The target is a DUF5615 domain-containing protein from a Phycisphaerales bacterium, possibly just one domain of it: MKLLVDQNLPGRLVPALQEWFPGSLHVNEAGLGGARDIEVWNYALSGAFDIMSRDADMAMLAVRKVGDVCVVWVRLGNMPLRALLASIRDALEDVQRALHTRSLRVIEIRAPRA

The starting design is a 67-residue minibinder: QEEEKREAMEEFFNIMFKKFVKEYKEENGSVSKEELKKLKKELKKDFADLKVVFSPDGPLYQFYADN

Folding the sequences together gives this model.
């Protein structure tokens, strides 16, 4: 399984994804810089990607549209880049396992509750 | 556990509903009370087959559709 990383996440995430999701790309690497959400979605569908994004609008597409694209929705709030990468990296094994075992529309990564 | 799943689904639905209404307003200029009811009904159809499964080892929430 490979992920298309949306504009609202840093490109440095792609190297971190390679261990669990080889073949992942950032939208900039796919020539989708500045693309609308539906264009990113259609690229993912045709290229057999799932999508990683911070944007609720992308998660909404996964709920409403018919297609075999899951959205990994990052809800970690504001944090330094290193902390963001570490938090996402810590979730990747669980995300990969979930994607392999179930038909999913949305996977949410969120901060632990107090 | 079932209460936590219900609360998670309600939160997810409310976030999407707010976005759905915002999108409608941007396209149409405004939204009436009757239009809000229709939008909510449409979104409920989209959510009808979604389930929440908690991550077994962590604080992650997962939202699934049955096949």
């Amino acid at each position: 399984m490979k992920l298309l990383v949306d504009q609202n996440l840093p490109g440095r995430l792609v190297p971190a994804l390679q261990e669990w999701f080889p073949g992942s790309l950032h939208v900039n690497e796919a020539g989708l810089g500045g693309a609308r959400d539906i264009e990113v979605w259609n690229y993912a569908l045709s290229g057999a990607f799932d999508i990683m994004s911070r944007d609720a609008d992308m998660a909404m597409l996964a709920v409403r549209k018919v297609g075999d694209v899951c959205v990994v929705w990052v809800r970690l709030g504001n944090m330094p880049l290193r902390a963001l990468l570490a938090s996402i990296r810590d979730a990747l094994e669980d995300v990969q396992r979930a994607l392999h075992t179930r038909s999913l529309r949305v996977i949410e990564i969120r901060a632990p509750r107090a | 556990q079932e209460e936590e799943k219900r609360e998670a689904m309600e939160e997810f639905f409310n976030i999407m509903f707010k976005k759905f209404v915002k999108e409608y307003k941007e396209e149409n200029g405004s939204v009436s009370k009757e239009e809000l009811k229709k939008l909510k009904k449409e979104l409920k159809k989209d959510f009808a087959d979604l389930k929440v499964v908690f991550s077994p080892d962590g604080p992650l929430y997962q939202f699934y559709a049955d096949n």

The binder's first helix lays Phe12, Ile15, Met16 and Phe20 across a patch that includes target Met60, Val63 and Trp73. Binder Glu11 pairs with target Arg75 and Arg110, and Asp46, on the second helix, with target Arg64. The binder's second strand makes backbone hydrogen bonds to target Val106 and Glu108.

All structures and effects on binding here are computed estimates, not measurements. Each design applies changes to the running best, and every change is to a binder residue.

Do Ile15→Ala, Phe20→Leu and Pro59→Gly impair binding?

Prediction: Yes, binding is impaired. In the first helix, Ala15 only grazes target Trp73, and Leu20 keeps target Arg64 but loses Met60. This lost packing probably outweighs a new backbone hydrogen bond from loop residue Gly59 to target Arg110.

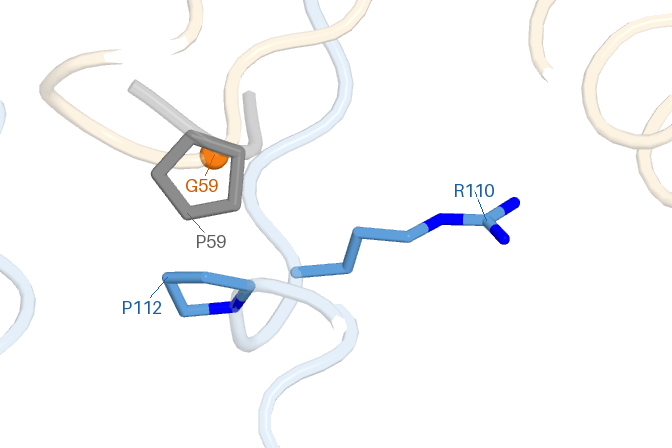
Pro59→Gly beside Arg110 and Pro112, with the old side chain gray, the new residue orange and target residues blue. Throughout, dashed lines are the polar contacts of just the one model drawn; a bond that most other predictions lack is treated as absent in the text.

Is the Lys19→Glu, Tyr24→Phe design a stronger or weaker binder than the running best?

Prediction: Stronger, and it becomes the running best. In the first helix, Lys19 lay against target Ala56 and Asp57; Glu19 rests on Ala56 and Met60, despite the like charge of Asp57 nearby. Neither residue at 24 has a steady target contact. Binder Glu42 gains a salt bridge to target Arg64, which may help.

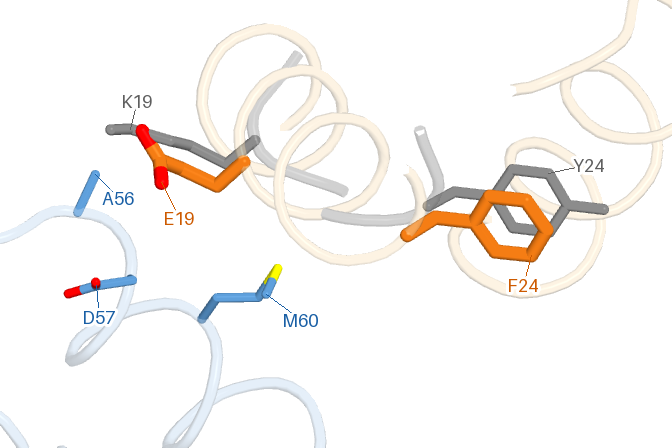
Lys19→Glu and Tyr24→Phe, with target Ala56, Asp57 and Met60.

Glu11→Tyr with Tyr61→Glu: good idea or bad idea for binding?

Prediction: Bad idea; binding drops sharply. The binder has no reliable placement, so its new contacts are unknown. Tyrosine cannot replace Glu11's salt bridges to target Arg75 and Arg110, and Glu61 puts an acid where the strand brushed acidic target Glu108. Either could be responsible.

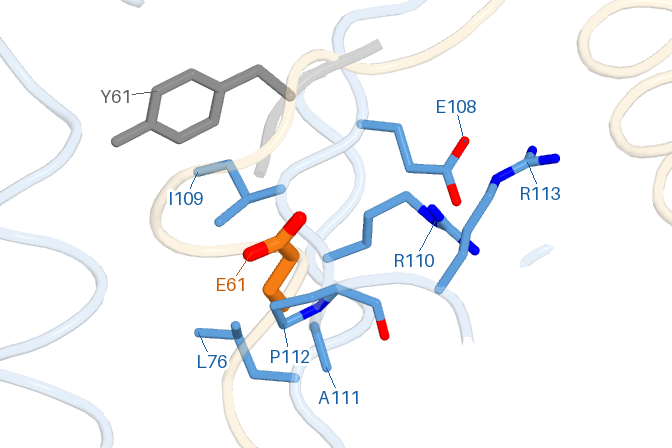
Tyr61→Glu laid onto the earlier pose, near target Glu108, Arg110 and Arg113.

Might Leu60→Phe and Gln62→Phe make this a weaker binder?

Prediction: Not weaker, just about equivalent, so the running best stays. Both strand residues had only glancing contacts. Phe60 now packs against target Arg110 and Pro112, and Phe62 against Arg110, with backbone hydrogen bonds to Arg110 and Glu108 respectively. The contacts do not explain why nothing is gained.

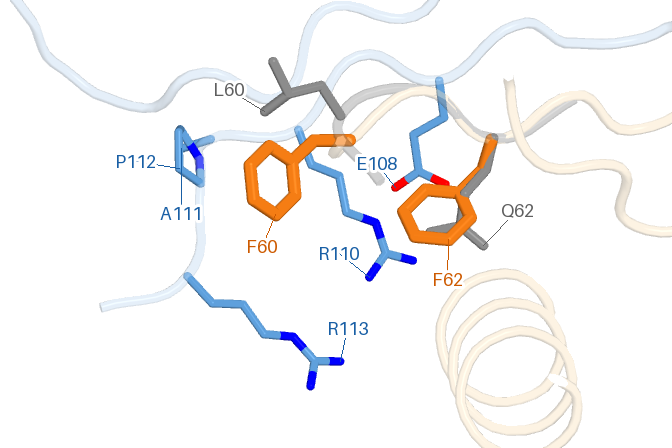
Leu60→Phe and Gln62→Phe, with target Glu108, Arg110 and Pro112.

Do Leu50→Phe and Leu60→Phe compromise binding?

Prediction: Yes, binding is compromised. Loop residue Phe50 meets target Val63 and Arg105 as leucine did, while Phe60 only skims the target strand. Binder Met16 and Leu43 even gain packing, so the contacts leave the decline unexplained.

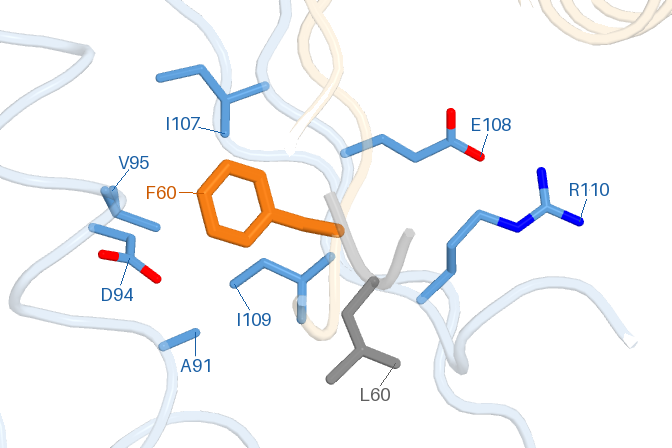
Leu60→Phe beside target Glu108, Ile109 and Arg110.

What do Phe12→Glu, Ile15→Ala and Phe20→Met do to binding?

Prediction: They impair it severely, and no dependable pose emerges. Phe12 covered target Val63, Trp73 and Val106, Ile15 leaned on Trp73, and Phe20 on Met60 and Arg64. Putting a charge on this oily helix face while trimming its neighbors plausibly undoes the hydrophobic anchor.

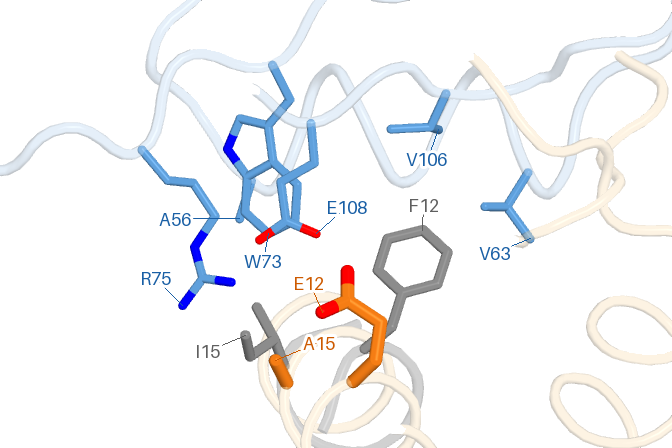
Phe12→Glu and Ile15→Ala laid onto the earlier pose, near target Val63, Trp73 and Val106.

Do Ala8→Thr and Leu50→Phe impair binding?

Prediction: Yes, greatly. In the first helix, Thr8 hydrogen-bonds to target Arg113, where alanine had no steady partner. Phe50 keeps leucine's partners, and binder Asp66 gains contact with target Arg105. None of this explains the drop, though its recurrence with Phe50 suggests the ring fits poorly.

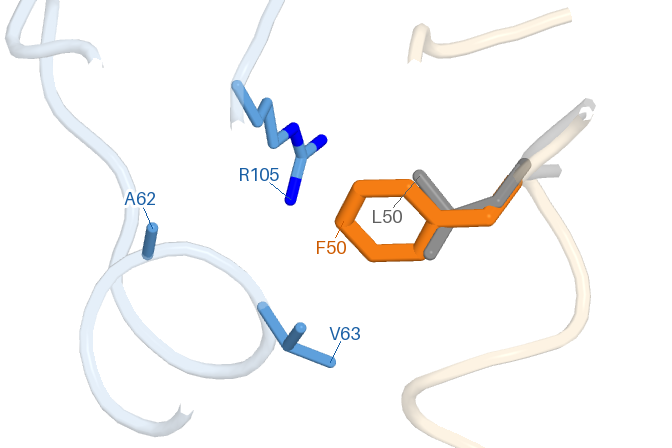
Leu50→Phe beside target Ala62, Val63 and Arg105.

Is the Ile15→Phe, Asp66→Ala design stronger or weaker than the running best?

Prediction: Weaker. Phe15 keeps target Trp73 and adds Ala56, but binder Glu11 loses its salt bridge to target Arg75, perhaps because the ring crowds that corner. Position 66, near the chain's end, has no lasting target contact either way.

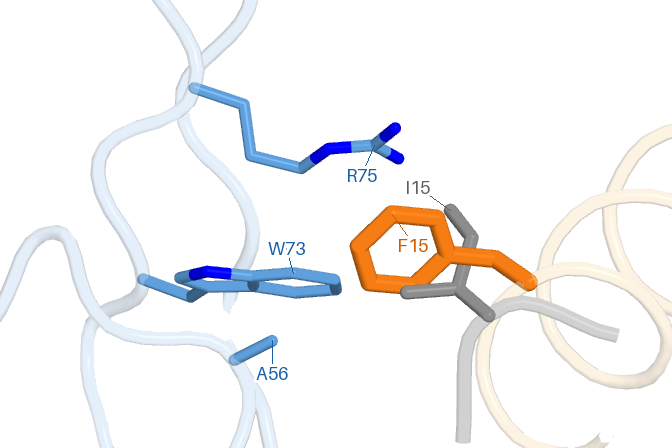
Ile15→Phe with target Ala56, Trp73 and Arg75.

Glu19→Pro, Leu43→Met and Asp66→Glu: good or bad for binding?

Prediction: Bad; binding falls steeply. Pro19 trades target Ala56 for Asp57 while keeping Met60, but proline lacks the backbone NH a helix needs and may distort it. On the second helix, Met43 moves from grazing target Arg64 to packing against Met60, and neighboring Glu42 loses its Arg64 salt bridge. Glu66 stays clear of the target.

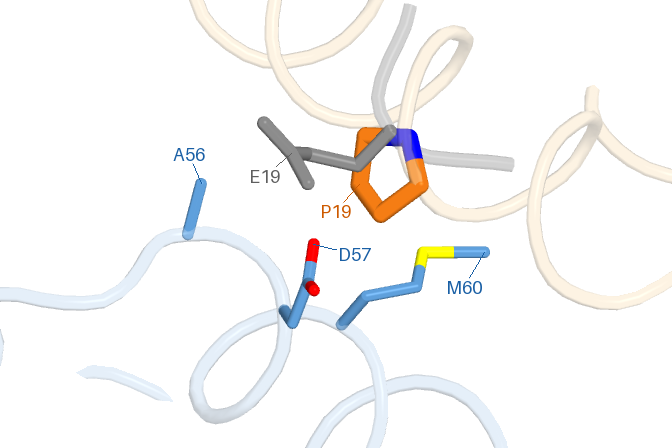
Glu19→Pro with target Ala56, Asp57 and Met60.

Would Pro59→Gly and Tyr61→Arg weaken binding?

Prediction: Not weaker; stronger, in fact, and both changes are kept. Unlike proline, Gly59 has a backbone NH, and it hydrogen-bonds to the backbone of target Arg110. Where Tyr61 only brushed target Glu108, Arg61 adds a backbone hydrogen bond and a salt bridge, and packs against Arg110 despite their like charge. Firmer strand pairing is the likely benefit.

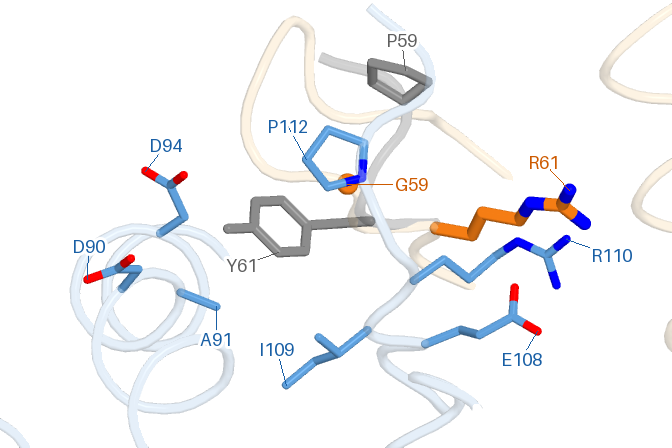
Tyr61→Arg and Pro59→Gly beside target Glu108, Ile109 and Arg110.

Do Val53→Leu, Gln62→Tyr and Ala65→Asp compromise binding?

Prediction: They don't; they strengthen it, and all three carry forward. Leu53, on the first strand, only grazes target Arg102, as valine did. Tyr62 extends glutamine's packing on target Ala98 and Leu104 to Ile107, a nonpolar patch suited to a ring. Just past the strand, Asp65 turns a faint contact with target Arg105 into a salt bridge. Binder Asp57 also no longer sits close to acidic target Asp94. The credit cannot be divided.

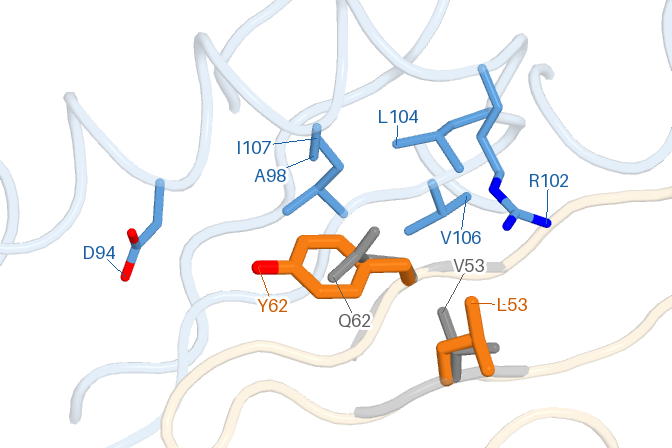
Gln62→Tyr and Val53→Leu, with target Ala98, Arg102, Leu104 and Ile107.

What do Asp57→Glu and Tyr64→Gln do to binding?

Prediction: They impair it. Loop residue Asp57 lightly touched target Pro112 and Arg113, whereas Glu57 approaches Asp94, which should repel it. At the strand's end, Gln64 keeps target Leu104 but loses tyrosine's packing against Arg102.

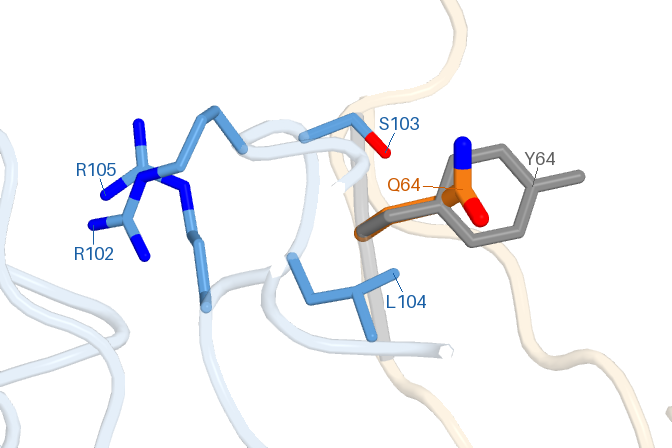
Tyr64→Gln beside target Arg102 and Leu104.

Do Gly58→Trp, Gly59→Glu and Tyr64→Gln impair binding?

Prediction: Yes, severely. Gly58 skimmed target Ala111, while Trp58 settles against Ala91. Glu59 loses the backbone bond to target Arg110, and Gln64 holds neither Arg102 nor Leu104. The loop may need glycine's flexibility, though Gln64 could share the blame.

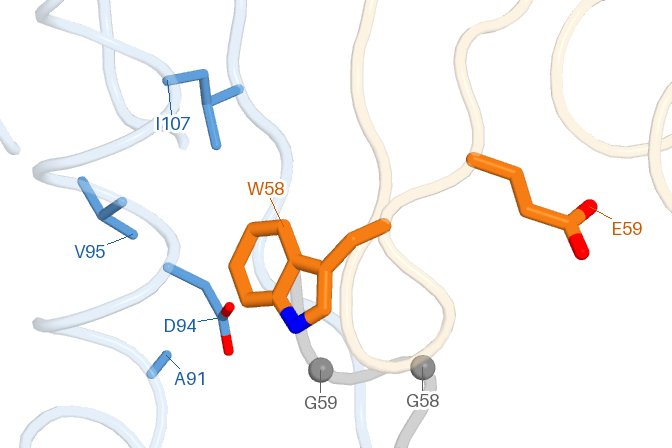
Gly58→Trp and Gly59→Glu, with the old binder laid onto the new pose, near target Ala91, Asp94 and Val95.

Is the Leu60→Gly, Arg61→Phe design a stronger or weaker binder?

Prediction: Much weaker. Leu60 in the running best packs against target Asp94, Val95 and Ile109; glycine gives that up and also tends to destabilize strands. Phe61 retains backbone bonding to target Glu108 and packing on Arg110, but cannot form a salt bridge. Both losses probably count.

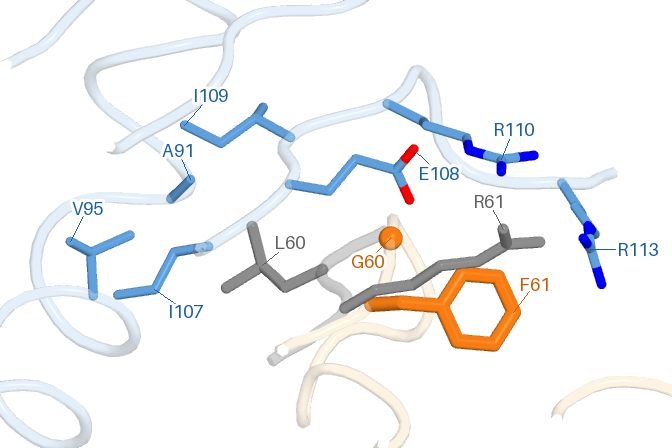
Arg61→Phe and Leu60→Gly, with target Val95, Glu108, Ile109 and Arg110.

Glu11→Ser, Phe20→Arg and Leu43→Tyr: good idea or bad?

Prediction: Bad idea; binding drops. Ser11 forfeits the salt bridges to target Arg75 and Arg110. Arg20 replaces packing on target Met60 and Arg64 with a like charge beside Arg64, which also loses binder Glu42. Tyr43 adds Met60 to leucine's Arg64 contact, apparently too little to compensate.

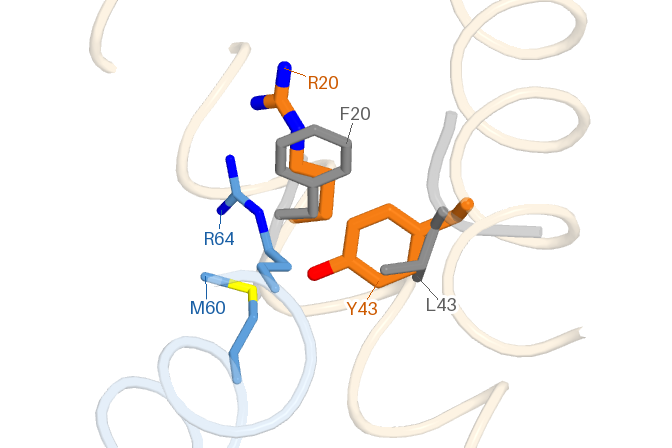
Phe20→Arg and Leu43→Tyr beside target Met60 and Arg64.

Might Leu43→Ile, Arg61→Glu and Asp65→Asn make this a weaker binder?

Prediction: Yes, a far weaker one. Ile43 loses target Arg64, as does binder Glu42. Glu61 keeps its backbone bond to target Glu108 but shifts its salt bridge to Arg113. Neutral Asn65 merely rests against target Arg105. The new charge pair seemingly cannot replace those lost.

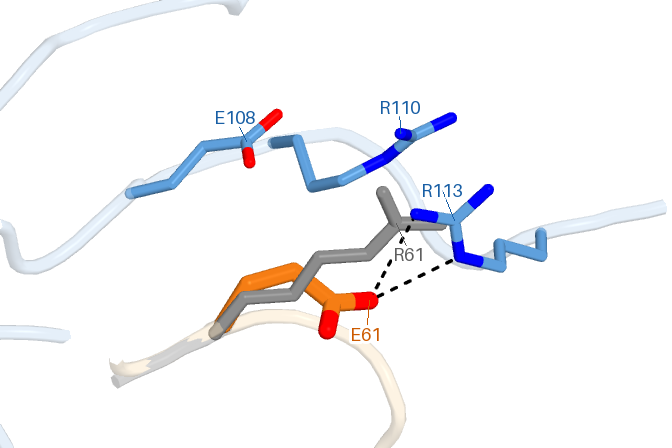
Arg61→Glu with target Glu108, Arg110 and Arg113.

The best design overall carries Lys19→Glu, Tyr24→Phe, Val53→Leu, Pro59→Gly, Tyr61→Arg, Gln62→Tyr and Ala65→Asp. It has a confidently modelled interface and is predicted to bind far better than the start.

Its sequence is: QEEEKREAMEEFFNIMFKEFVKEFKEENGSVSKEELKKLKKELKKDFADLKVLFSPDGGLRYFYDDN

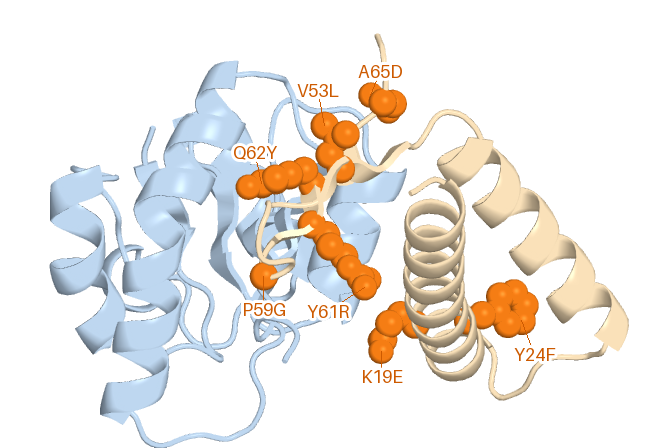
The whole final complex, with the target pale blue, the binder pale orange and side chains that differ from the start as orange spheres.

The predictions favor a hydrophobic helix face, with binder Phe12, Ile15, Met16 and Phe20 covering target Met60, Val63 and Trp73. Around it they favor acids facing the target's arginines: Glu11 for Arg75 and Arg110, Glu42 and Asp46 for Arg64, and Asp65 for Arg105. They also favor a strand paired with the target's, led in by flexible Gly59, with hydrophobic Leu60 against target Val95 and Ile109, positive Arg61 opposite target Glu108, and aromatic residues at 62 to 64.

Since changes came in groups, single-position lessons remain inferences. Designs fare worse in prediction when they shrink or charge the hydrophobic anchors, put proline in the first helix, enlarge Ile15 or Leu50 to phenylalanine, replace the loop glycines, bring an acid near target Asp94, or give up the salt bridges at binder positions 11, 61 and 65.